# Nanobody design against a replication protein A 14 kDa subunit-like protein

The target was a replication protein A 14 kDa subunit-like protein from Tenthredinoidea, possibly a single domain of it. The site lay along a leucine-rich helix near the C-terminus, with neighbouring strands and loops.

Target sequence: MIKKRINGQLVSQHIGDQIILLGSINKINPSGTSMELKTSDNMIITVSLSEPIDSHLEGYIEVHGTVQSKSSISCSNFVRFPNEMTEKFDSEQYNDLILLSNTLGSNKWKMSETNTIL

Starting nanobody: QVQLQESGGGLVQAGGSLRLSCAASGRTSELYAMGWFRQAPGKEREFVTAIGLSDGDTNYADSVKGRFTISRDNAKNTAYLQMNSLKPEDTAVYYCAGIDEEDLSPFNFNFYWGQGTQVTVSS

Residues are numbered sequentially along each chain, not by an antibody scheme. All structures, and every verdict on whether binding rose, fell or held, were computed rather than measured.

The starting binder laid CDR3 against the helix and strands, while its framework Arg45 formed a salt bridge with target Asp96. Each design was made from the best one so far, called the parent sequence. Mutated residues always belong to the binder, and the residues they contact to the target.

## 1. A97L and P106R

In CDR3, Ala97 grazed target Leu100, and Pro106 rested on Leu22 and Tyr94. The mutations yielded a binder predicted to grip the target far less firmly than the parent sequence. It could not be placed reliably. Arginine probably suited the hydrophobic patch poorly, though Leu97 may also have crowded the binder.

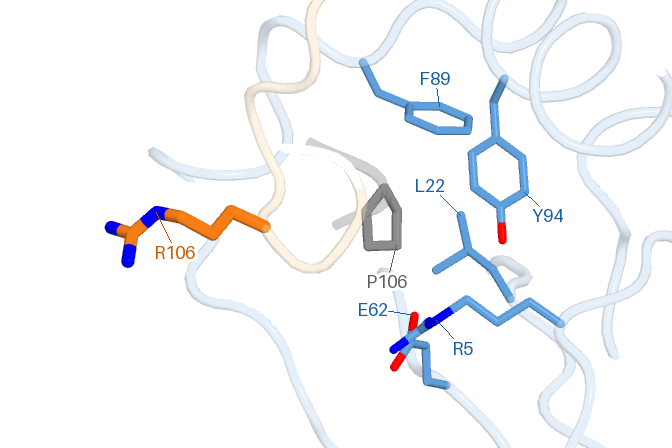
P106R laid onto the parent's pose near target Leu22 and Tyr94, with the old side chain gray, the new one orange and target residues blue. Throughout, dashed lines are the polar contacts of just the one model drawn; the text goes by what most predictions agree on, which may be fewer bonds.

## 2. S54I and F107Y

Ser54 in CDR2 had no lasting contact, while Phe107 in CDR3 sat among target Leu22, Tyr60, Phe81, Met85, Thr86 and Phe89. This variant seemed, in the model, to bind less strongly than the parent sequence. Its pose was uncertain. Burying a hydroxyl in that largely nonpolar pocket may have been costly, but S54I was not tested separately.

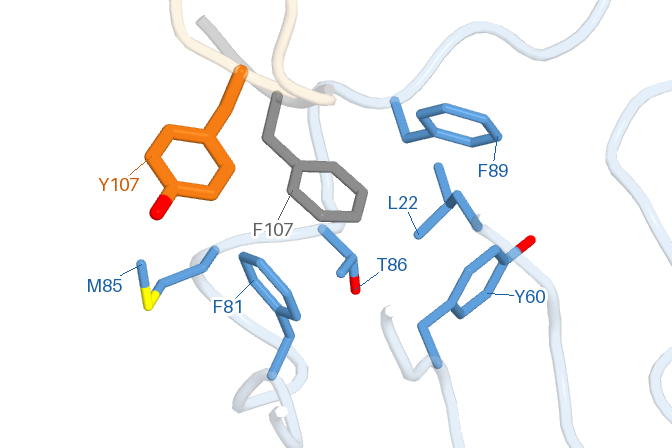
F107Y among target Leu22, Tyr60, Phe81, Met85 and Phe89.

## 3. D55F and L104I

Asp55 in CDR2 made no steady contact, and Leu104 in CDR3 brushed target Leu97. On evaluation, this binder was predicted to bind about as strongly as the parent sequence, which was kept. Phe55 found no partner. Ile104 met Arg5 and hydrogen-bonded to it through the backbone, and binder Asp57 reached target Leu104. These contacts apparently brought no net benefit.

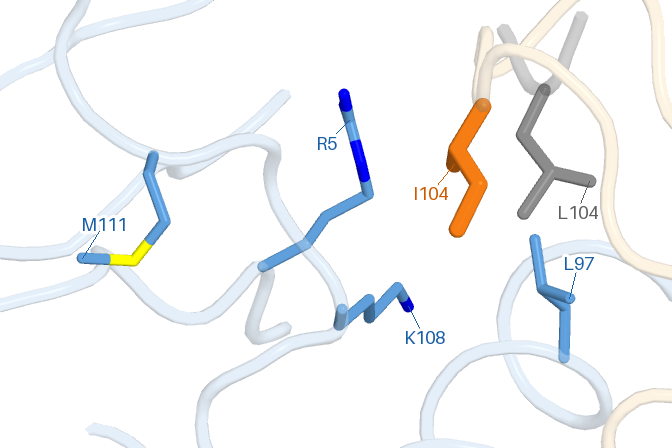
L104I near target Arg5 and Leu97.

## 4. A33I and I99V

Ala33 in CDR1 only skimmed target Leu100, whereas Ile99 in CDR3 lay against Leu97, Leu100 and Ser101. With both mutations, the binder was expected to bind more readily, and it became the parent sequence. Ile33 covered Leu100, Ser101, Leu104 and Lys108, while Val99 kept only Leu97. Binder Asp55 also gained a salt bridge to target Lys108. The mutations may have cooperated, with valine making room for isoleucine to cover the end of the helix.

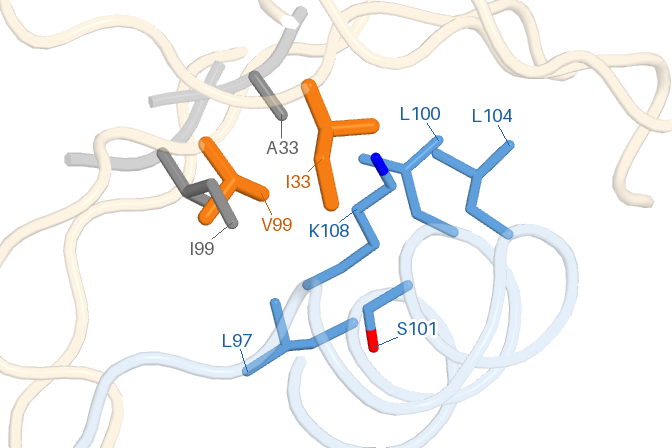
A33I and I99V beside target Leu97, Leu100, Ser101, Leu104 and Lys108.

## 5. G35L, N59Y and L104V

Gly35 in CDR1 lay just within reach of target Leu100, and Asn59 in CDR2 hydrogen-bonded to the Thr103 backbone. Binder Leu104 now touched Leu97 and Trp109 and shared a backbone hydrogen bond with Lys110. The mutations pushed predicted binding sharply downward.

Leu35 reached Leu100, Tyr59 moved to Leu104 and Lys108, and Val104 added Met111, but both hydrogen bonds disappeared. The pose shifted, and binder Ile33 left target Leu100, Ser101 and Leu104. The added bulk may have levered the binder out of place.

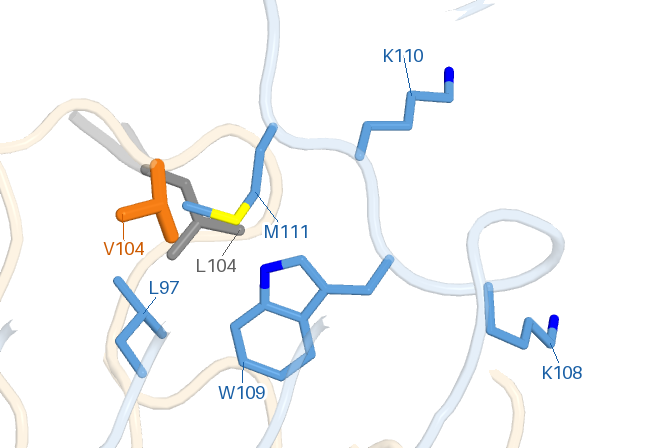
L104V near target Leu97, Trp109, Lys110 and Met111.

## 6. L104M and F107V

Binder Leu104 bridged target Leu97, Trp109 and Lys110, and Phe107 filled the pocket around Tyr60 and Phe81. The pair yielded a binder modelled to grip far less firmly than the parent sequence. No dependable pose emerged. Valine was probably too small for a pocket that had held an aromatic ring, although methionine may have contributed.

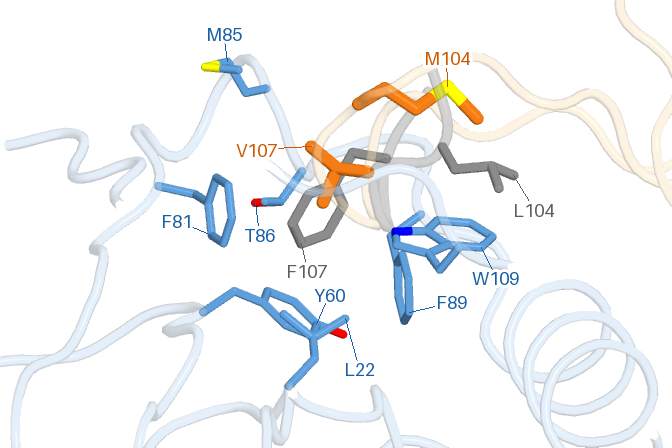
F107V and L104M with target Leu22, Tyr60, Phe81, Phe89 and Trp109.

## 7. Y32L and I33V

In CDR1, Tyr32 leaned on target Lys108, and Ile33 spanned Leu100, Ser101, Leu104 and Lys108. The prediction suggested that this variant bound less strongly than the parent sequence. Both new residues touched Trp109, and Val33 kept only Leu104 of its earlier partners. Binder Asp57 gained a salt bridge to target Lys108, but the backbone bond to Lys110 was lost. The smaller side chains probably covered the helix end less well.

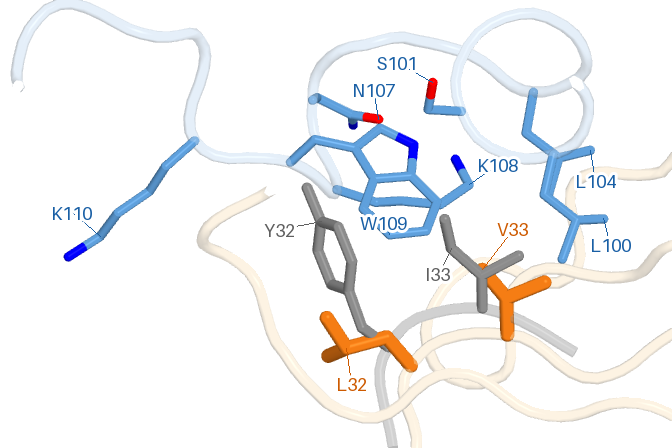
I33V and Y32L near target Leu100, Leu104, Lys108 and Trp109.

## 8. T58I, E101Y and P106I

Thr58 in CDR2 grazed target Leu104, Glu101 in CDR3 had no stable partner, and Pro106 rested on Leu22 and Tyr94. This binder was computed to bind far more weakly than the parent sequence and could not be positioned with confidence. Isoleucine kept position 106 hydrophobic, so proline's constraint on the loop may have mattered, though either other mutation could have been responsible.

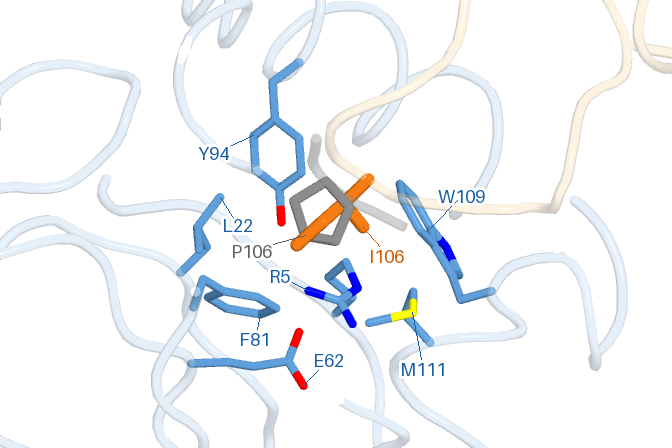
P106I near target Arg5, Leu22 and Tyr94.

## 9. Y32Q, N59A and L104I

Tyr32 contacted target Lys108, Asn59 bonded to the Thr103 backbone, and binder Leu104 met Leu97, Trp109 and Lys110. The mutated binder was expected to bind less readily than the parent sequence. Gln32 had no steady partner, Ala59 touched Thr103 without a hydrogen bond, and Ile104 lost the backbone bond to Lys110. L104I had been tolerated in design 3, so the other mutations, or the changed parent, more likely explained the drop.

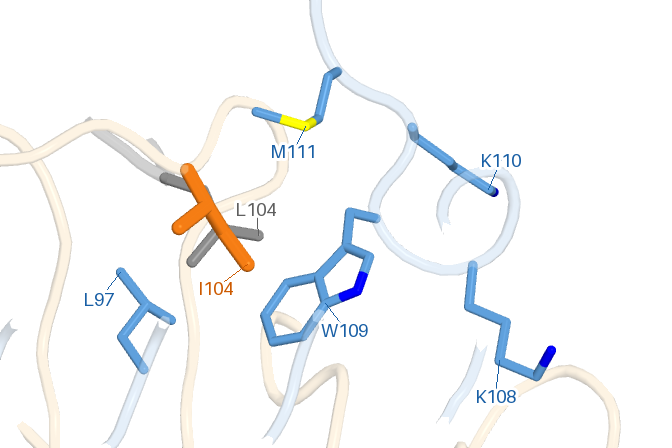
L104I beside target Leu97, Trp109 and Lys110.

## 10. Y32W and D55E

Tyr32 lay against target Lys108, with which Asp55 formed a salt bridge. These mutations moved predicted binding upward, and the design became the parent sequence. Trp32 spread over Ser101, Ser106 and Lys108 and hydrogen-bonded to Ser106. Glu55 lost the salt bridge, but binder Glu101 took it over. The broad indole, which can both pack and donate a hydrogen bond, plausibly suited this polar loop.

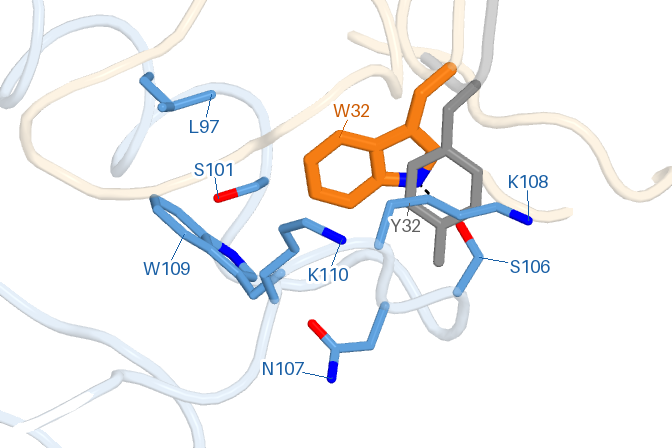
Y32W against target Ser101, Ser106 and Lys108.

## 11. G35S, S105E and F111L

Gly35 skimmed target Leu100. In CDR3, Ser105 brushed Trp109, and Phe111 lay along Gln93, Asp96, Leu97 and Leu100. The mutations yielded a binder predicted to grip more firmly, which became the parent sequence.

Ser35 remained marginal, while Glu105 formed a salt bridge with Lys110. Leu111 gave up the leucines but kept Gln93 and Asp96, adding a backbone hydrogen bond to Gln93. The new polar contacts may have outweighed the lost packing, though no mutation was isolated.

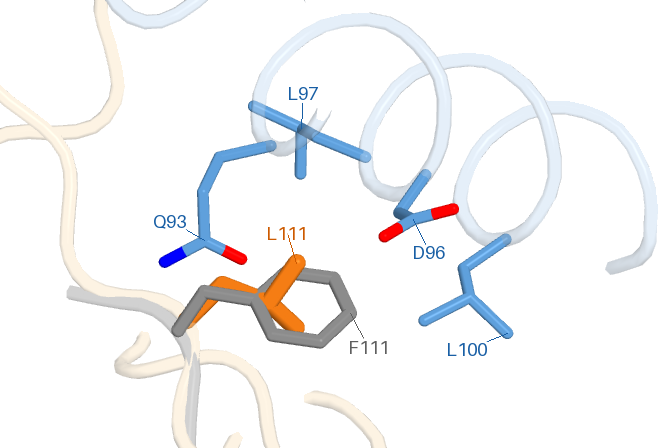
F111L along target Gln93, Asp96, Leu97 and Leu100.

## 12. W32H and P106F

Trp32 covered target Ser101, Ser106, Asn107 and Lys108, and Pro106 now nestled against Arg5, Leu22 and Tyr94. In the model, this variant appeared to bind far less strongly than the parent sequence. His32 made no lasting contact, and Phe106 only grazed Arg5 and Glu62. Binder Glu101 lost its salt bridge, and the backbone bond to target Lys110 broke. Histidine probably lacked the reach, while phenylalanine may have distorted CDR3.

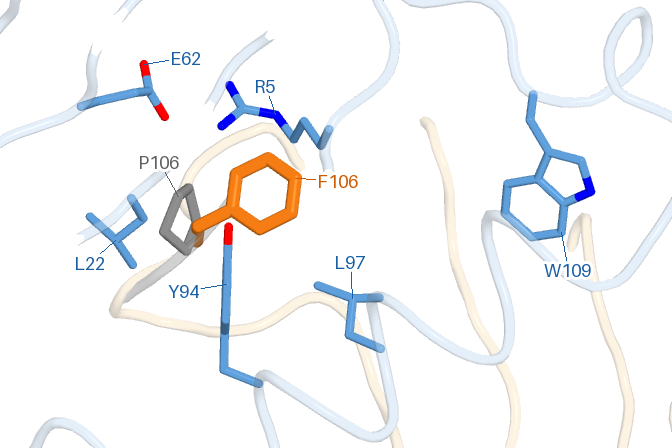
P106F near target Arg5, Leu22, Glu62 and Tyr94.

## 13. I51P and L111Y

Ile51 in CDR2 had slight contact with target Leu104, and Leu111 sat against Gln93 and Asp96. This binder was predicted to bind far more weakly than the parent sequence, and its placement was unreliable. Proline may have disrupted the strand leading into CDR2. Since phenylalanine had been accommodated at position 111, ring size alone seemed an unlikely cause.

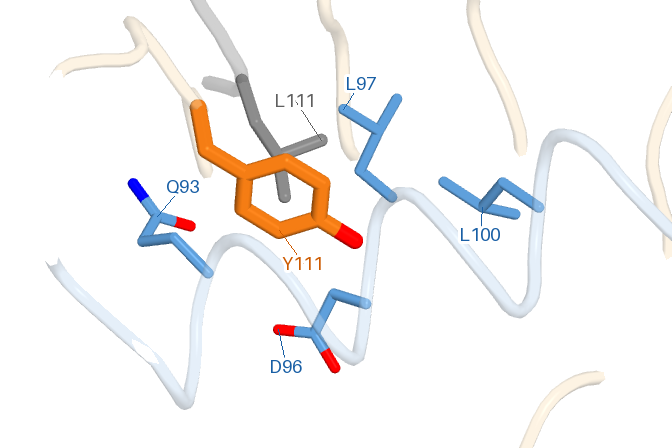
L111Y laid onto the parent's pose beside target Gln93 and Asp96.

## 14. I51Y and F109M

Ile51 grazed target Leu104, while Phe109 in CDR3 lay across Gln93, Tyr94 and Leu97. After mutation, the binder was expected to bind far less readily than the parent sequence. Tyr51 stayed peripheral, Met109 retained only Gln93, and the backbone bond to target Lys110 was lost. A flexible chain was probably a poor substitute for a flat ring against the helix.

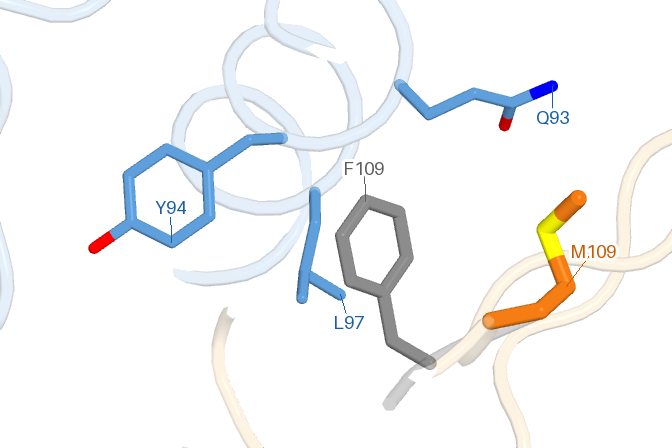
F109M beside target Gln93, Tyr94 and Leu97.

## 15. N59R, F109T and L111F

Asn59 bonded to the backbone of target Thr103, Phe109 covered Gln93, Tyr94 and Leu97, and Leu111 met Gln93 and Asp96. The mutations drove predicted binding steeply downward. Arg59 lost the hydrogen bond, and Thr109 scarcely reached Gln93. Phe111 regained Leu97 and Leu100 but left Gln93, and binder Trp32 released target Ser106 and Asn107. Restoring a ring at 111 apparently could not offset these losses.

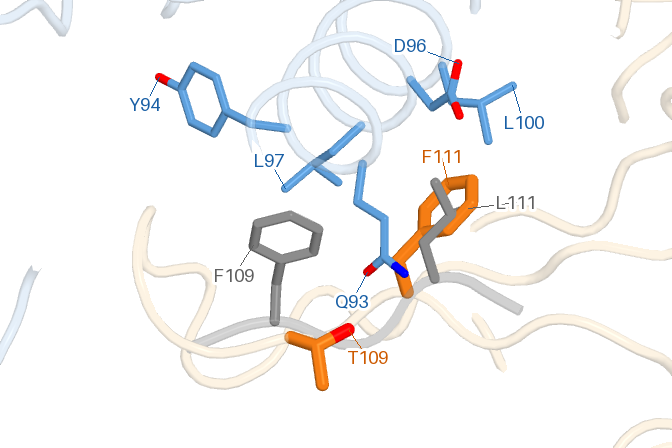
L111F and F109T along target Gln93, Tyr94, Asp96, Leu97 and Leu100.

## 16. N59Q, E101D and E105W

Asn59 held the backbone of target Thr103, while Glu101 and Glu105 paired with Lys108 and Lys110, respectively. The mutations yielded a binder computed to grip far less firmly than the parent sequence. Gln59 lost the hydrogen bond, and Asp101 kept its salt bridge. Trp105 traded Lys110 for Arg5, Leu97, Ile98 and Trp109, while binder Trp32 and Asp57 lost their bonds to target Ser106. The bulky indole may have displaced the target loop.

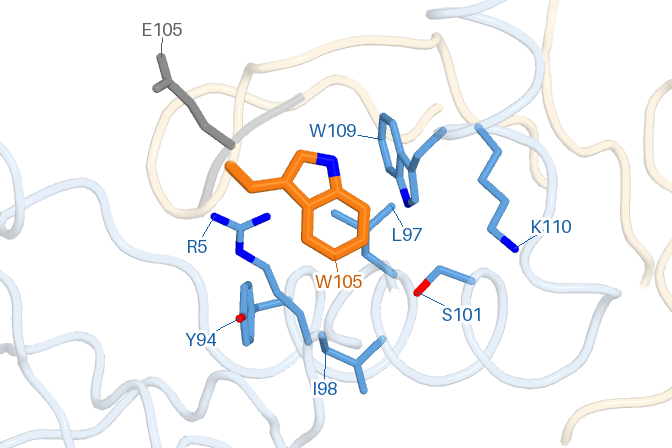
E105W among target Arg5, Leu97, Ile98, Trp109 and Lys110.

## 17. L53Q and E101D

Leu53 in CDR2 brushed target Lys108, the salt-bridge partner of Glu101. This variant seemed, by prediction, to bind about as strongly as the parent sequence, which was retained. Gln53 hydrogen-bonded to Lys108 and Asp101 preserved the bridge, but binder Trp32 and Asp57 each lost some contact with target Ser106. Either acid apparently served at 101, suggesting that the other mutations caused the drop in design 16.

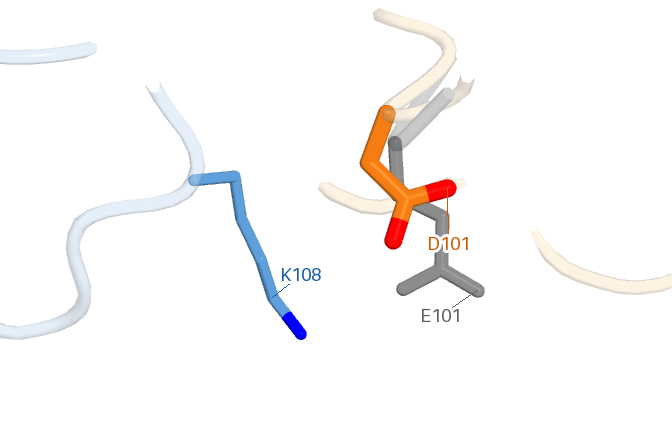
E101D beside target Lys108.

## The best design and what the target wants

Design 11 was the best overall, with a confidently modelled interface and far stronger predicted binding than the start. It carried Y32W, A33I, G35S, D55E, I99V, S105E and F111L.

Final sequence: QVQLQESGGGLVQAGGSLRLSCAASGRTSELWIMSWFRQAPGKEREFVTAIGLSEGDTNYADSVKGRFTISRDNAKNTAYLQMNSLKPEDTAVYYCAGVDEEDLEPFNFNLYWGQGTQVTVSS

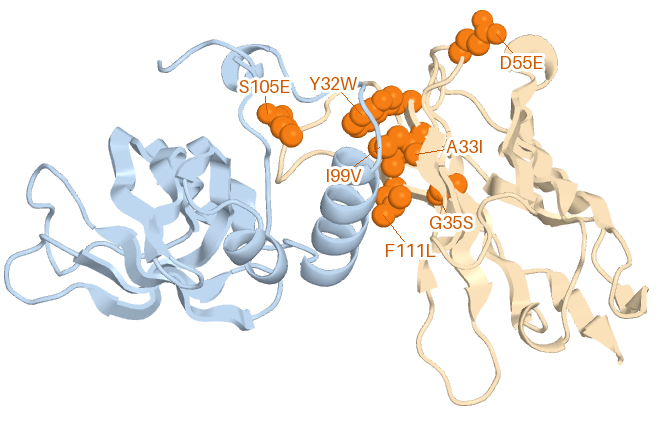
The final complex, with the target pale blue, the binder pale orange and side chains that differ from the start as orange spheres.

Because mutations were always combined, the preferences at single positions are inferences. The predictions favored a hydrophobic CDR3 core: Phe107 in the pocket around target Tyr60 and Phe81, Pro106 against Leu22 and Tyr94, and Phe109 across the helix. Binder Ile33, Val99 and the framework's Phe37 and Phe47 covered the helix leucines, while Arg45 and Leu111 engaged target Asp96.

At the target's C-terminal loop, they favored a large, hydrogen-bonding aromatic at binder position 32 and acids at 101 and 105, facing Lys108 and Lys110. They also favored keeping the hydrogen bonds from binder Asp57, Asn59 and Leu104 to the backbones of target Ser106, Thr103 and Lys110, respectively.

The changes to avoid were replacing binder Pro106, Phe107, Phe109 or Asn59, shrinking position 32 or 33, and adding bulk at 35, 51 or 105. Every design containing one of them was predicted to bind more weakly, even where it gained new contacts.